# Nanobody variants against an actinomycete polyketide synthase

Target, a polyketide synthase from Actinomycetes (possibly a single domain): MRYQALMVRRFDEADADAVAGVFADHDATGLPARLGVAQRTLFHYQGLYFHLVQSDVEFLPRLYDARNDALIQDIDAKLRGYLRPYRKNEPAMAQSQATSFYQWHA

Starting nanobody, numbered sequentially along the chain: QVQLQESGGGLVQAGGSLRLSCAASGSISSDAFMGWYRQAPGKQREFVAISFDGKELYAGSVKGRFTISRDNAKNTVYLQMNSLEPEDTAVYYCNVFNDKRDYWGQGTQVTVSA

Predicted starting complex, target first:
């Protein structure tokens, strides 16, 4: 069974290559695969950043469980320079997780 | 500095229900993560559920049977456990993650008899 997590943030779209580089370095560590990530896709549209994770296990609980890992803290720190909360005036720790409300499979 | 007090554990027959409570004392922010882990004999402590920012995450094994809820005015998190199975038998630990620090309760025993 494949699971999905979709996160939404704001960013400057001119930073897309820099953000992709941050994830490429992180993904090369092997940690995302150990957390069950099968595929990561980043999209942008009109100042919005969309981050889709597809996995064979529920990813967000595993990410939370790894919250004190040095590699997780490192990528979080690097991304804070580029990504902003979707909702203005929200705390910096505000969650950007999209809610799934419909799925169909062939 | 946060201190946690769990309550509500006990013995219940399979198919039954229990409600756990965890009251936090001290200063925590409203966007702190509050939730539950559990540890069965001979196993590693495992994630059960968290509540944050009005949202909830659950381990796959408890989704649909357990419901986490939070009363921010009382700094209290609850775990409603329905349709309990013997495999749910464990010590349940309250967890708060606030300002990048983890706080843990002492645990409360839940035992589900066949």

All structures and binding effects described here were computed, and none was measured.

1. Were the binder to take on Y58->V in CDR2 and D102->S in CDR3, the predicted result would be little change in binding. Y58 had grazed target E58 and P61, whereas V58 grazed A70. D102 had formed a salt bridge with target R67 and a hydrogen bond to N68, but S102 bonded to D25 in a different pose. The starting design remained the reference.

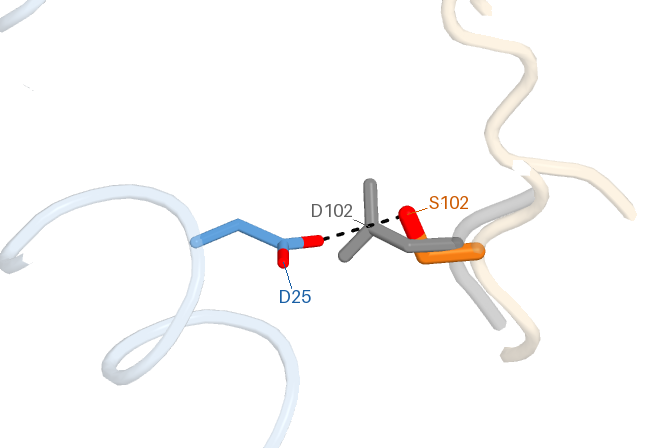
D102->S near target D25, with the old binder laid onto the new pose, the old side chain gray, the new one orange and target residues blue. These views use one predicted model apiece and draw its polar contacts as dashes; the description keeps to bonds found in a majority of the models.

2. Should F33->D be made in CDR1, recognition of the target was predicted to deteriorate sharply. F33 had packed against target Y64, and the variant could not be placed with confidence. A short, charged side chain is probably a poor cover for that aromatic ring. The edit was dropped.

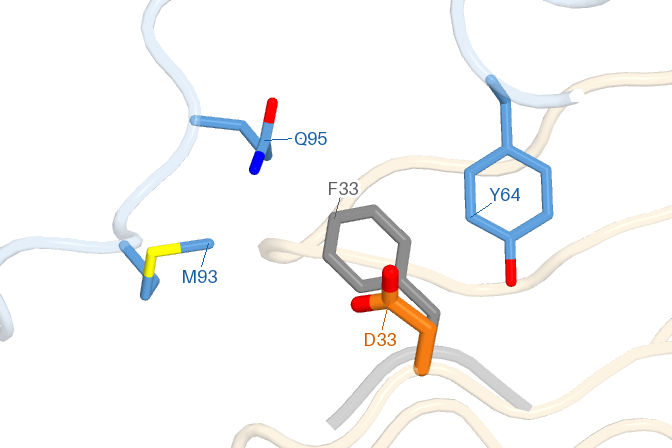
F33->D on the earlier design's pose, with target Y64, M93 and Q95.

3. The D31->Y variant, edited in CDR1, probably bound the target better. D31 had only brushed target P91 and M93, while the larger tyrosine packed against target P91 and Q95. Binder F52 also gained packing on target Q97. Broader contact with this target loop may explain the gain, and the variant became the reference.

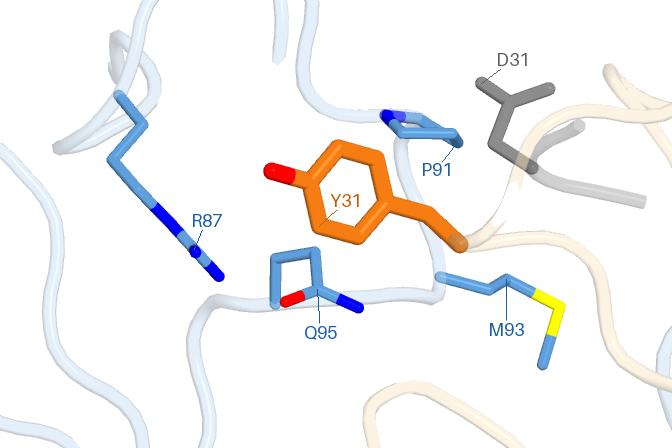
D31->Y with target R87, P91, M93 and Q95.

4. For the N95->Q variant, edited in CDR3, we expected stronger binding than the reference's. N95 had hydrogen-bonded to target Y64 and R67, and the glutamine kept only the bond to Y64. Its extra methylene may have let the amide meet Y64 more comfortably, though the contacts alone did not explain the gain. The edit was carried forward.

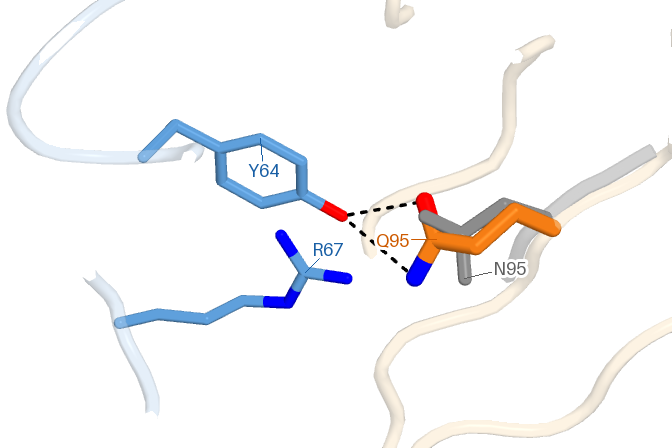
N95->Q with target Y64 and R67.

5. Y31->R, F33->I, F52->I and F97->Y were assessed together across all three CDRs, and the computed verdict was a large loss. In the reference, Y31 lay against target E90 and P91 and made a backbone hydrogen bond to target Q95. F33 packed on target Y64 and A94, F52 on A94, and F97 on Y64 and R67. With all four aromatic residues changed, no reliable pose emerged. No single edit could be blamed, and none was kept.

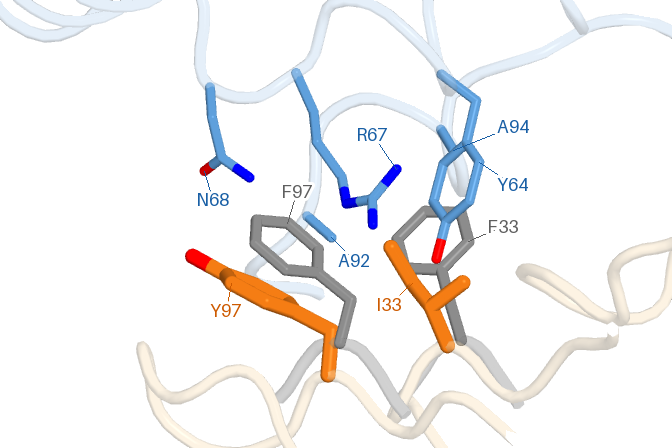
F97->Y and F33->I on the earlier design's pose, with target Y64, R67, N68, A92 and A94.

6. Our model suggested that combining Y31->P, F33->G, L57->I and F97->P severely hindered recognition of the target. The edits removed the rings that met target P91, Y64 and R67, and reshaped the CDR2 leucine that rested on target L60. The complex was left without a dependable pose. Lost packing and the effects of proline and glycine on the backbone could both have contributed. The reference stood.

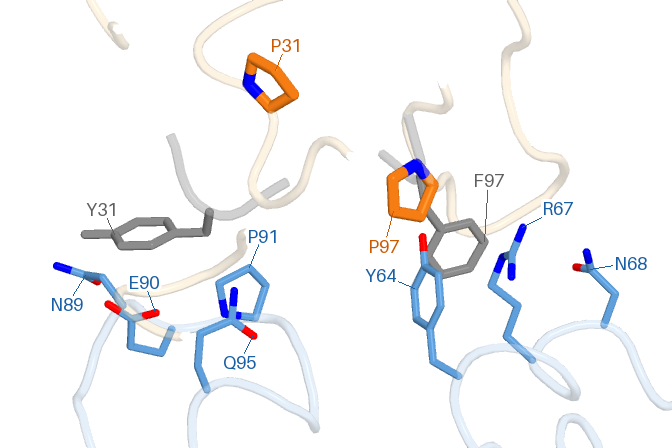
F97->P and Y31->P on the earlier design's pose, with target Y64, R67, N68, N89, E90, P91 and Q95.

7. Were the binder to take on F33->T, I50->Y, Q95->Y and F97->L, the predicted result would be a large loss of binding. All four original residues contacted target Y64, with binder Q95 hydrogen-bonding to it and the others packing against it. Shrinking two and enlarging two may have spoiled the fit around that ring, as the model settled on no convincing pose. The set was discarded.

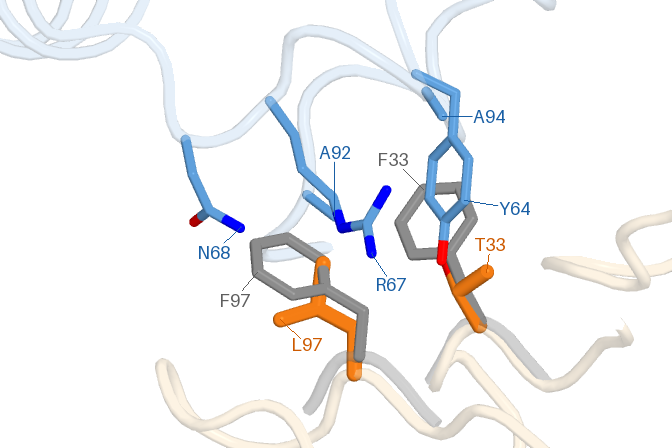
F97->L and F33->T on the earlier design's pose, with target Y64, R67, N68, A92 and A94.

8. Should K55->D in CDR2 and F97->W in CDR3 be made, recognition was predicted to improve. K55 had skimmed target Q97 and T99, whereas D55 packed against target Q95. W97 kept the phenylalanine's packing on target Y64 and R67 and added a hydrogen bond to N68, which an indole NH can donate and a phenyl ring cannot. Elsewhere, binder Y31 lost its packing on target E90, and binder D53 lost both a salt bridge with target R87 and an unfavorable closeness to E90. Either edit could have supplied the gain, and both entered the reference.

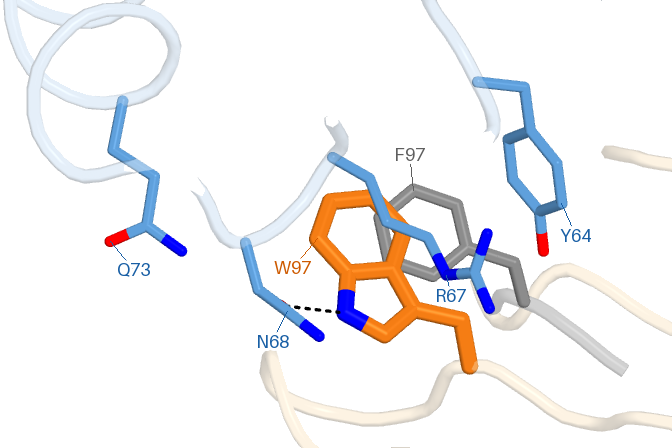
F97->W with target Y64, R67, N68 and Q73.

9. The F52->W variant, edited in CDR2, probably bound about as well as the reference. Both rings packed against target A94, so the larger one seemed to fit without finding anything more to do. F52 was retained.

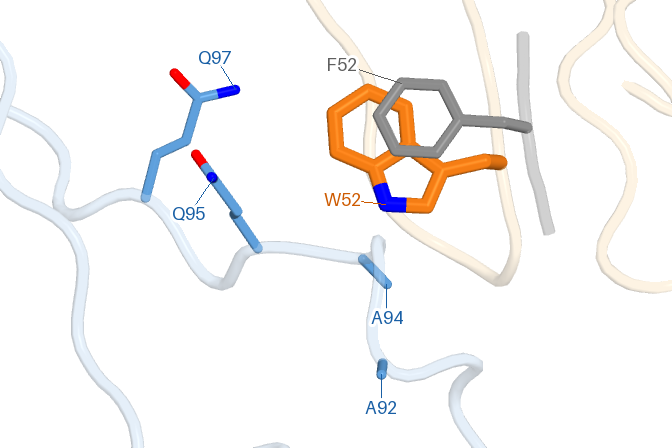
F52->W with target A92, A94, Q95 and Q97.

10. For the W97->H variant, we expected weaker binding than the reference's. Tryptophan had packed on target Y64 and R67 and hydrogen-bonded to N68. Histidine packed on R67 and bonded to it, but lost the other two partners. The smaller ring apparently could not span this patch, and W97 stayed.

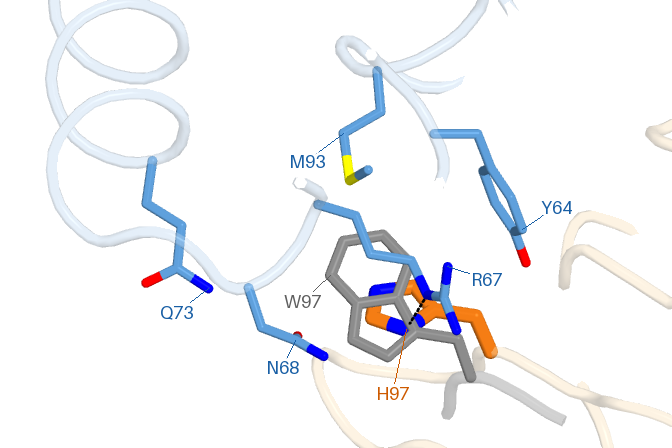
W97->H with target Y64, R67, N68, Q73 and M93.

11. Y31->D, F33->I, D53->S and N98->T were assessed together, and the computed verdict was a gain. Y31 no longer had a steady target contact in the reference, and the restored aspartate had none either. Nor did either residue at CDR3 position 98. I33 packed on target Y64 as F33 had, suggesting that this position did not need a ring. In CDR2, D53 had packed on target P91 and A92, while S53 lightly touched E90 and A94. Removing a negative charge near E90 may have helped, but the contacts gave no clear explanation and no edit was isolated. All four were carried forward.

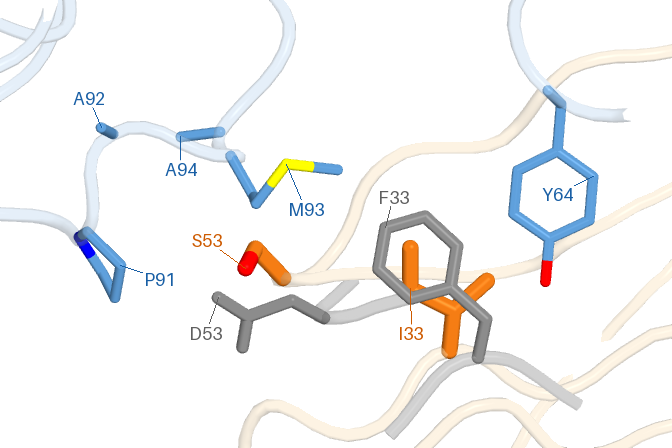
D53->S and F33->I with target Y64, P91, A92, M93 and A94.

12. Our model suggested that S53->A had little effect on recognition. Alanine packed against target E90, where serine had only grazed E90 and A94. The hydroxyl therefore seemed dispensable, with either small, neutral residue serving. The reference kept S53.

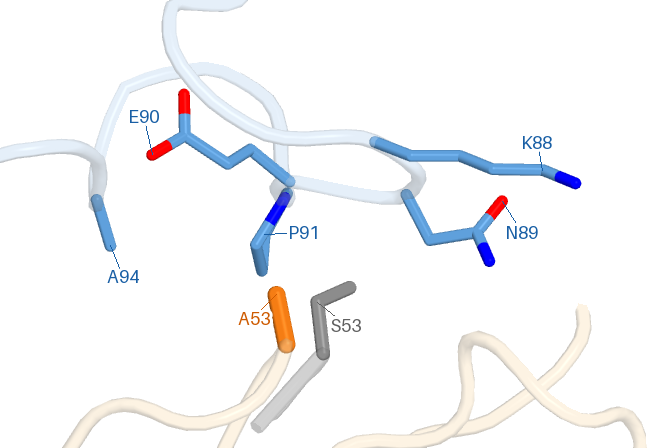
S53->A with target K88, N89, E90, P91 and A94.

13. Were the binder to take on L57->P, the predicted result would be a severe loss of binding. L57 had made nonpolar contact with target L60 and P61, and the variant had no trustworthy pose. Proline lacks leucine's reach and may also have distorted the CDR2 backbone. The edit was set aside.

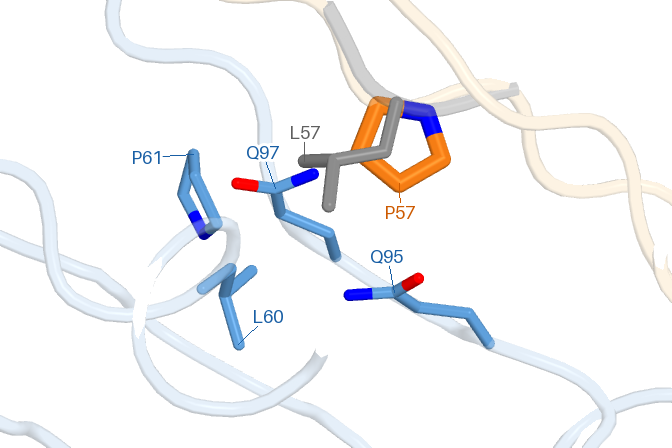
L57->P on the earlier design's pose, with target L60, P61, Q95 and Q97.

14. Should D55->N be made, recognition was predicted to deteriorate greatly. D55 made only glancing contact with target Q95 and S96, yet swapping its carboxylate for a similarly sized amide left the binder's placement uncertain. Those contacts did not account for so large an effect. D55 was kept.

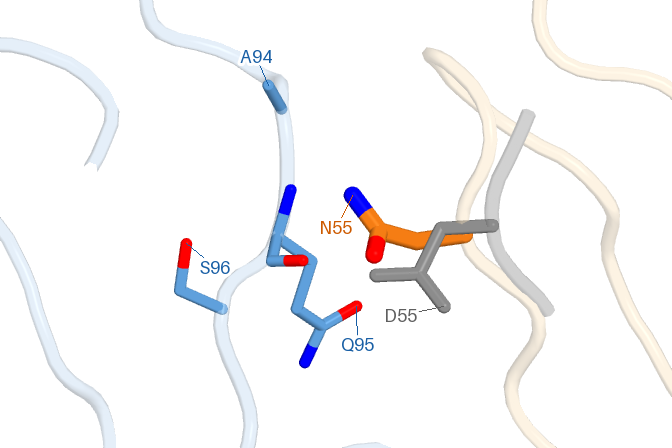
D55->N on the earlier design's pose, with target A94, Q95 and S96.

15. The L57->F variant probably bound the target far worse. Phenylalanine is nonpolar like the leucine that lay on target L60 and P61, but it gave no reliable pose. Taken with the proline result, this suggested that the site depended on side-chain size and shape as well as hydrophobicity. L57 remained.

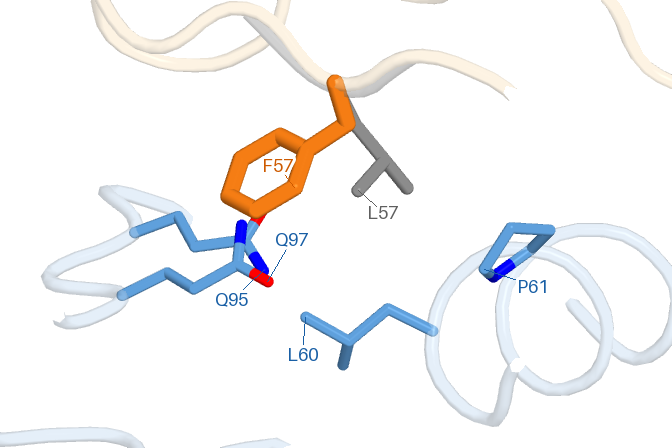
L57->F on the earlier design's pose, with target L60, P61, Q95 and Q97.

16. For the variant with F52->V and W97->Y, we expected weaker binding than the reference's. F52 had packed on target A94 and Q95, whereas valine scarcely reached A94. Y97 still packed on target R67 but lost the tryptophan's packing and hydrogen bond with N68. Binder D31 gained contact with target P91, and binder K100 lost its packing on target Q73. Both edited positions gave up contact, so either could have been responsible, and neither edit was adopted.

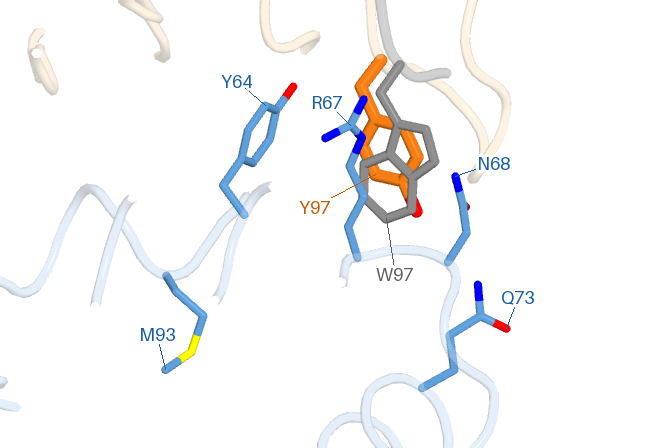
W97->Y with target Y64, R67, N68, Q73 and M93.

17. I50->Y in CDR2 and Q95->F in CDR3 were assessed together, and the computed verdict was a large loss. I50 had packed on target Y64, while binder Q95 both packed on it and hydrogen-bonded to it. No credible pose was found. As in variant 7, two added rings may have crowded Y64, and phenylalanine could not replace the amide's hydrogen bond. The reference was unchanged.

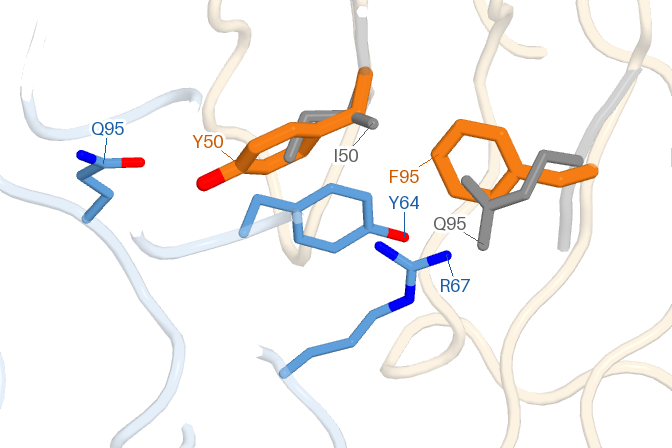
I50->Y and Q95->F on the earlier design's pose, with target Y64, R67 and Q95.

18. Our model suggested that F52->V alone strongly hindered recognition. The ring's packing on target A94 and Q95 gave way to a faint contact with A92, and the pose shifted. Valine was probably too short to hold this loop, although the contacts did not reveal why the predicted loss was milder alongside W97->Y in variant 16. The edit was rejected.

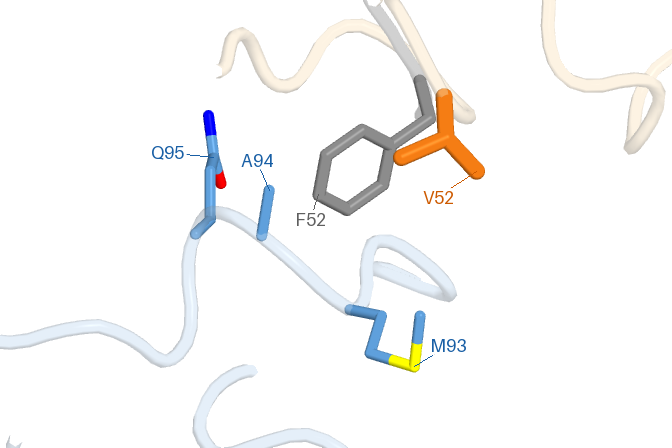
F52->V with target M93, A94 and Q95.

19. Were the binder to take on F52->P, the predicted result would be a large loss of binding. With the ring removed from target A94 and Q95, the model could not position the binder reliably. This fitted a need for a large side chain here, and proline may also have strained CDR2. F52 stayed.

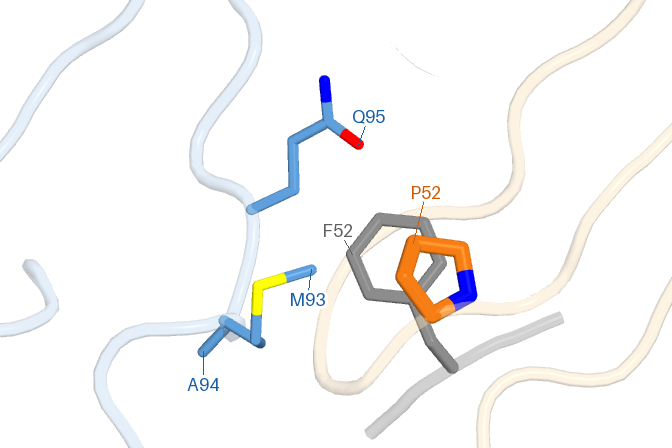
F52->P on the earlier design's pose, with target M93, A94 and Q95.

The best design overall was variant 11, which had a confidently modelled interface and was predicted to bind far better than the start. It carried F33->I, D53->S, K55->D, N95->Q, F97->W and N98->T, with position 31 back at its original aspartate.

Final sequence: QVQLQESGGGLVQAGGSLRLSCAASGSISSDAIMGWYRQAPGKQREFVAISFSGDELYAGSVKGRFTISRDNAKNTVYLQMNSLEPEDTAVYYCQVWTDKRDYWGQGTQVTVSA

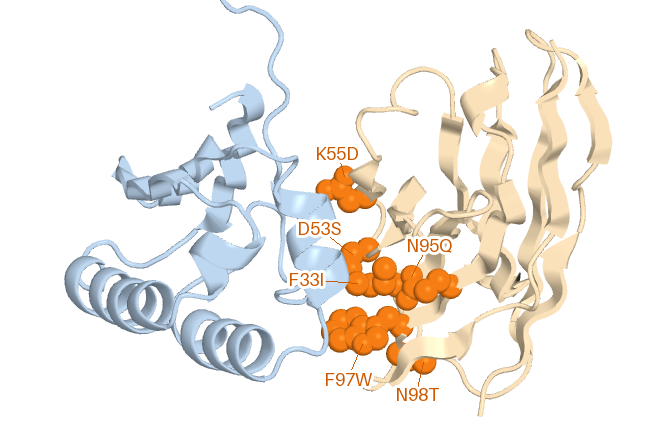
The final complex, with the target pale blue, the binder pale orange and the side chains that differ from the start as orange spheres.

The predictions favored a close fit around the helical target residue Y64. Binder I33, I50 and framework residues Y37 and F47 packed against it, and binder Q95 added packing and a hydrogen bond. Position 33 accepted phenylalanine or isoleucine but not aspartate, and glutamine outperformed asparagine at binder position 95. Next to Y64, the preferred residue at binder position 97 was tryptophan, which packed on target R67 and N68 and hydrogen-bonded to N68. Binder D102 paired with R67 and bonded to N68, though a variant lacking it did about as well in another pose. Binder Y37 also bonded to target D65 and R67, the backbone of binder G60 bonded to target E58, and binder K100 rested on target Q73.

In CDR2, the predictions favored leucine at 57 against target L60 and P61, a large aromatic residue at 52 against the target's A94 loop, and aspartate at 55. A small, neutral residue sufficed at 53. They argued against proline or phenylalanine at 57, valine or proline at 52, asparagine at 55, histidine at 97, and placing aromatic rings at both binder positions 50 and 95.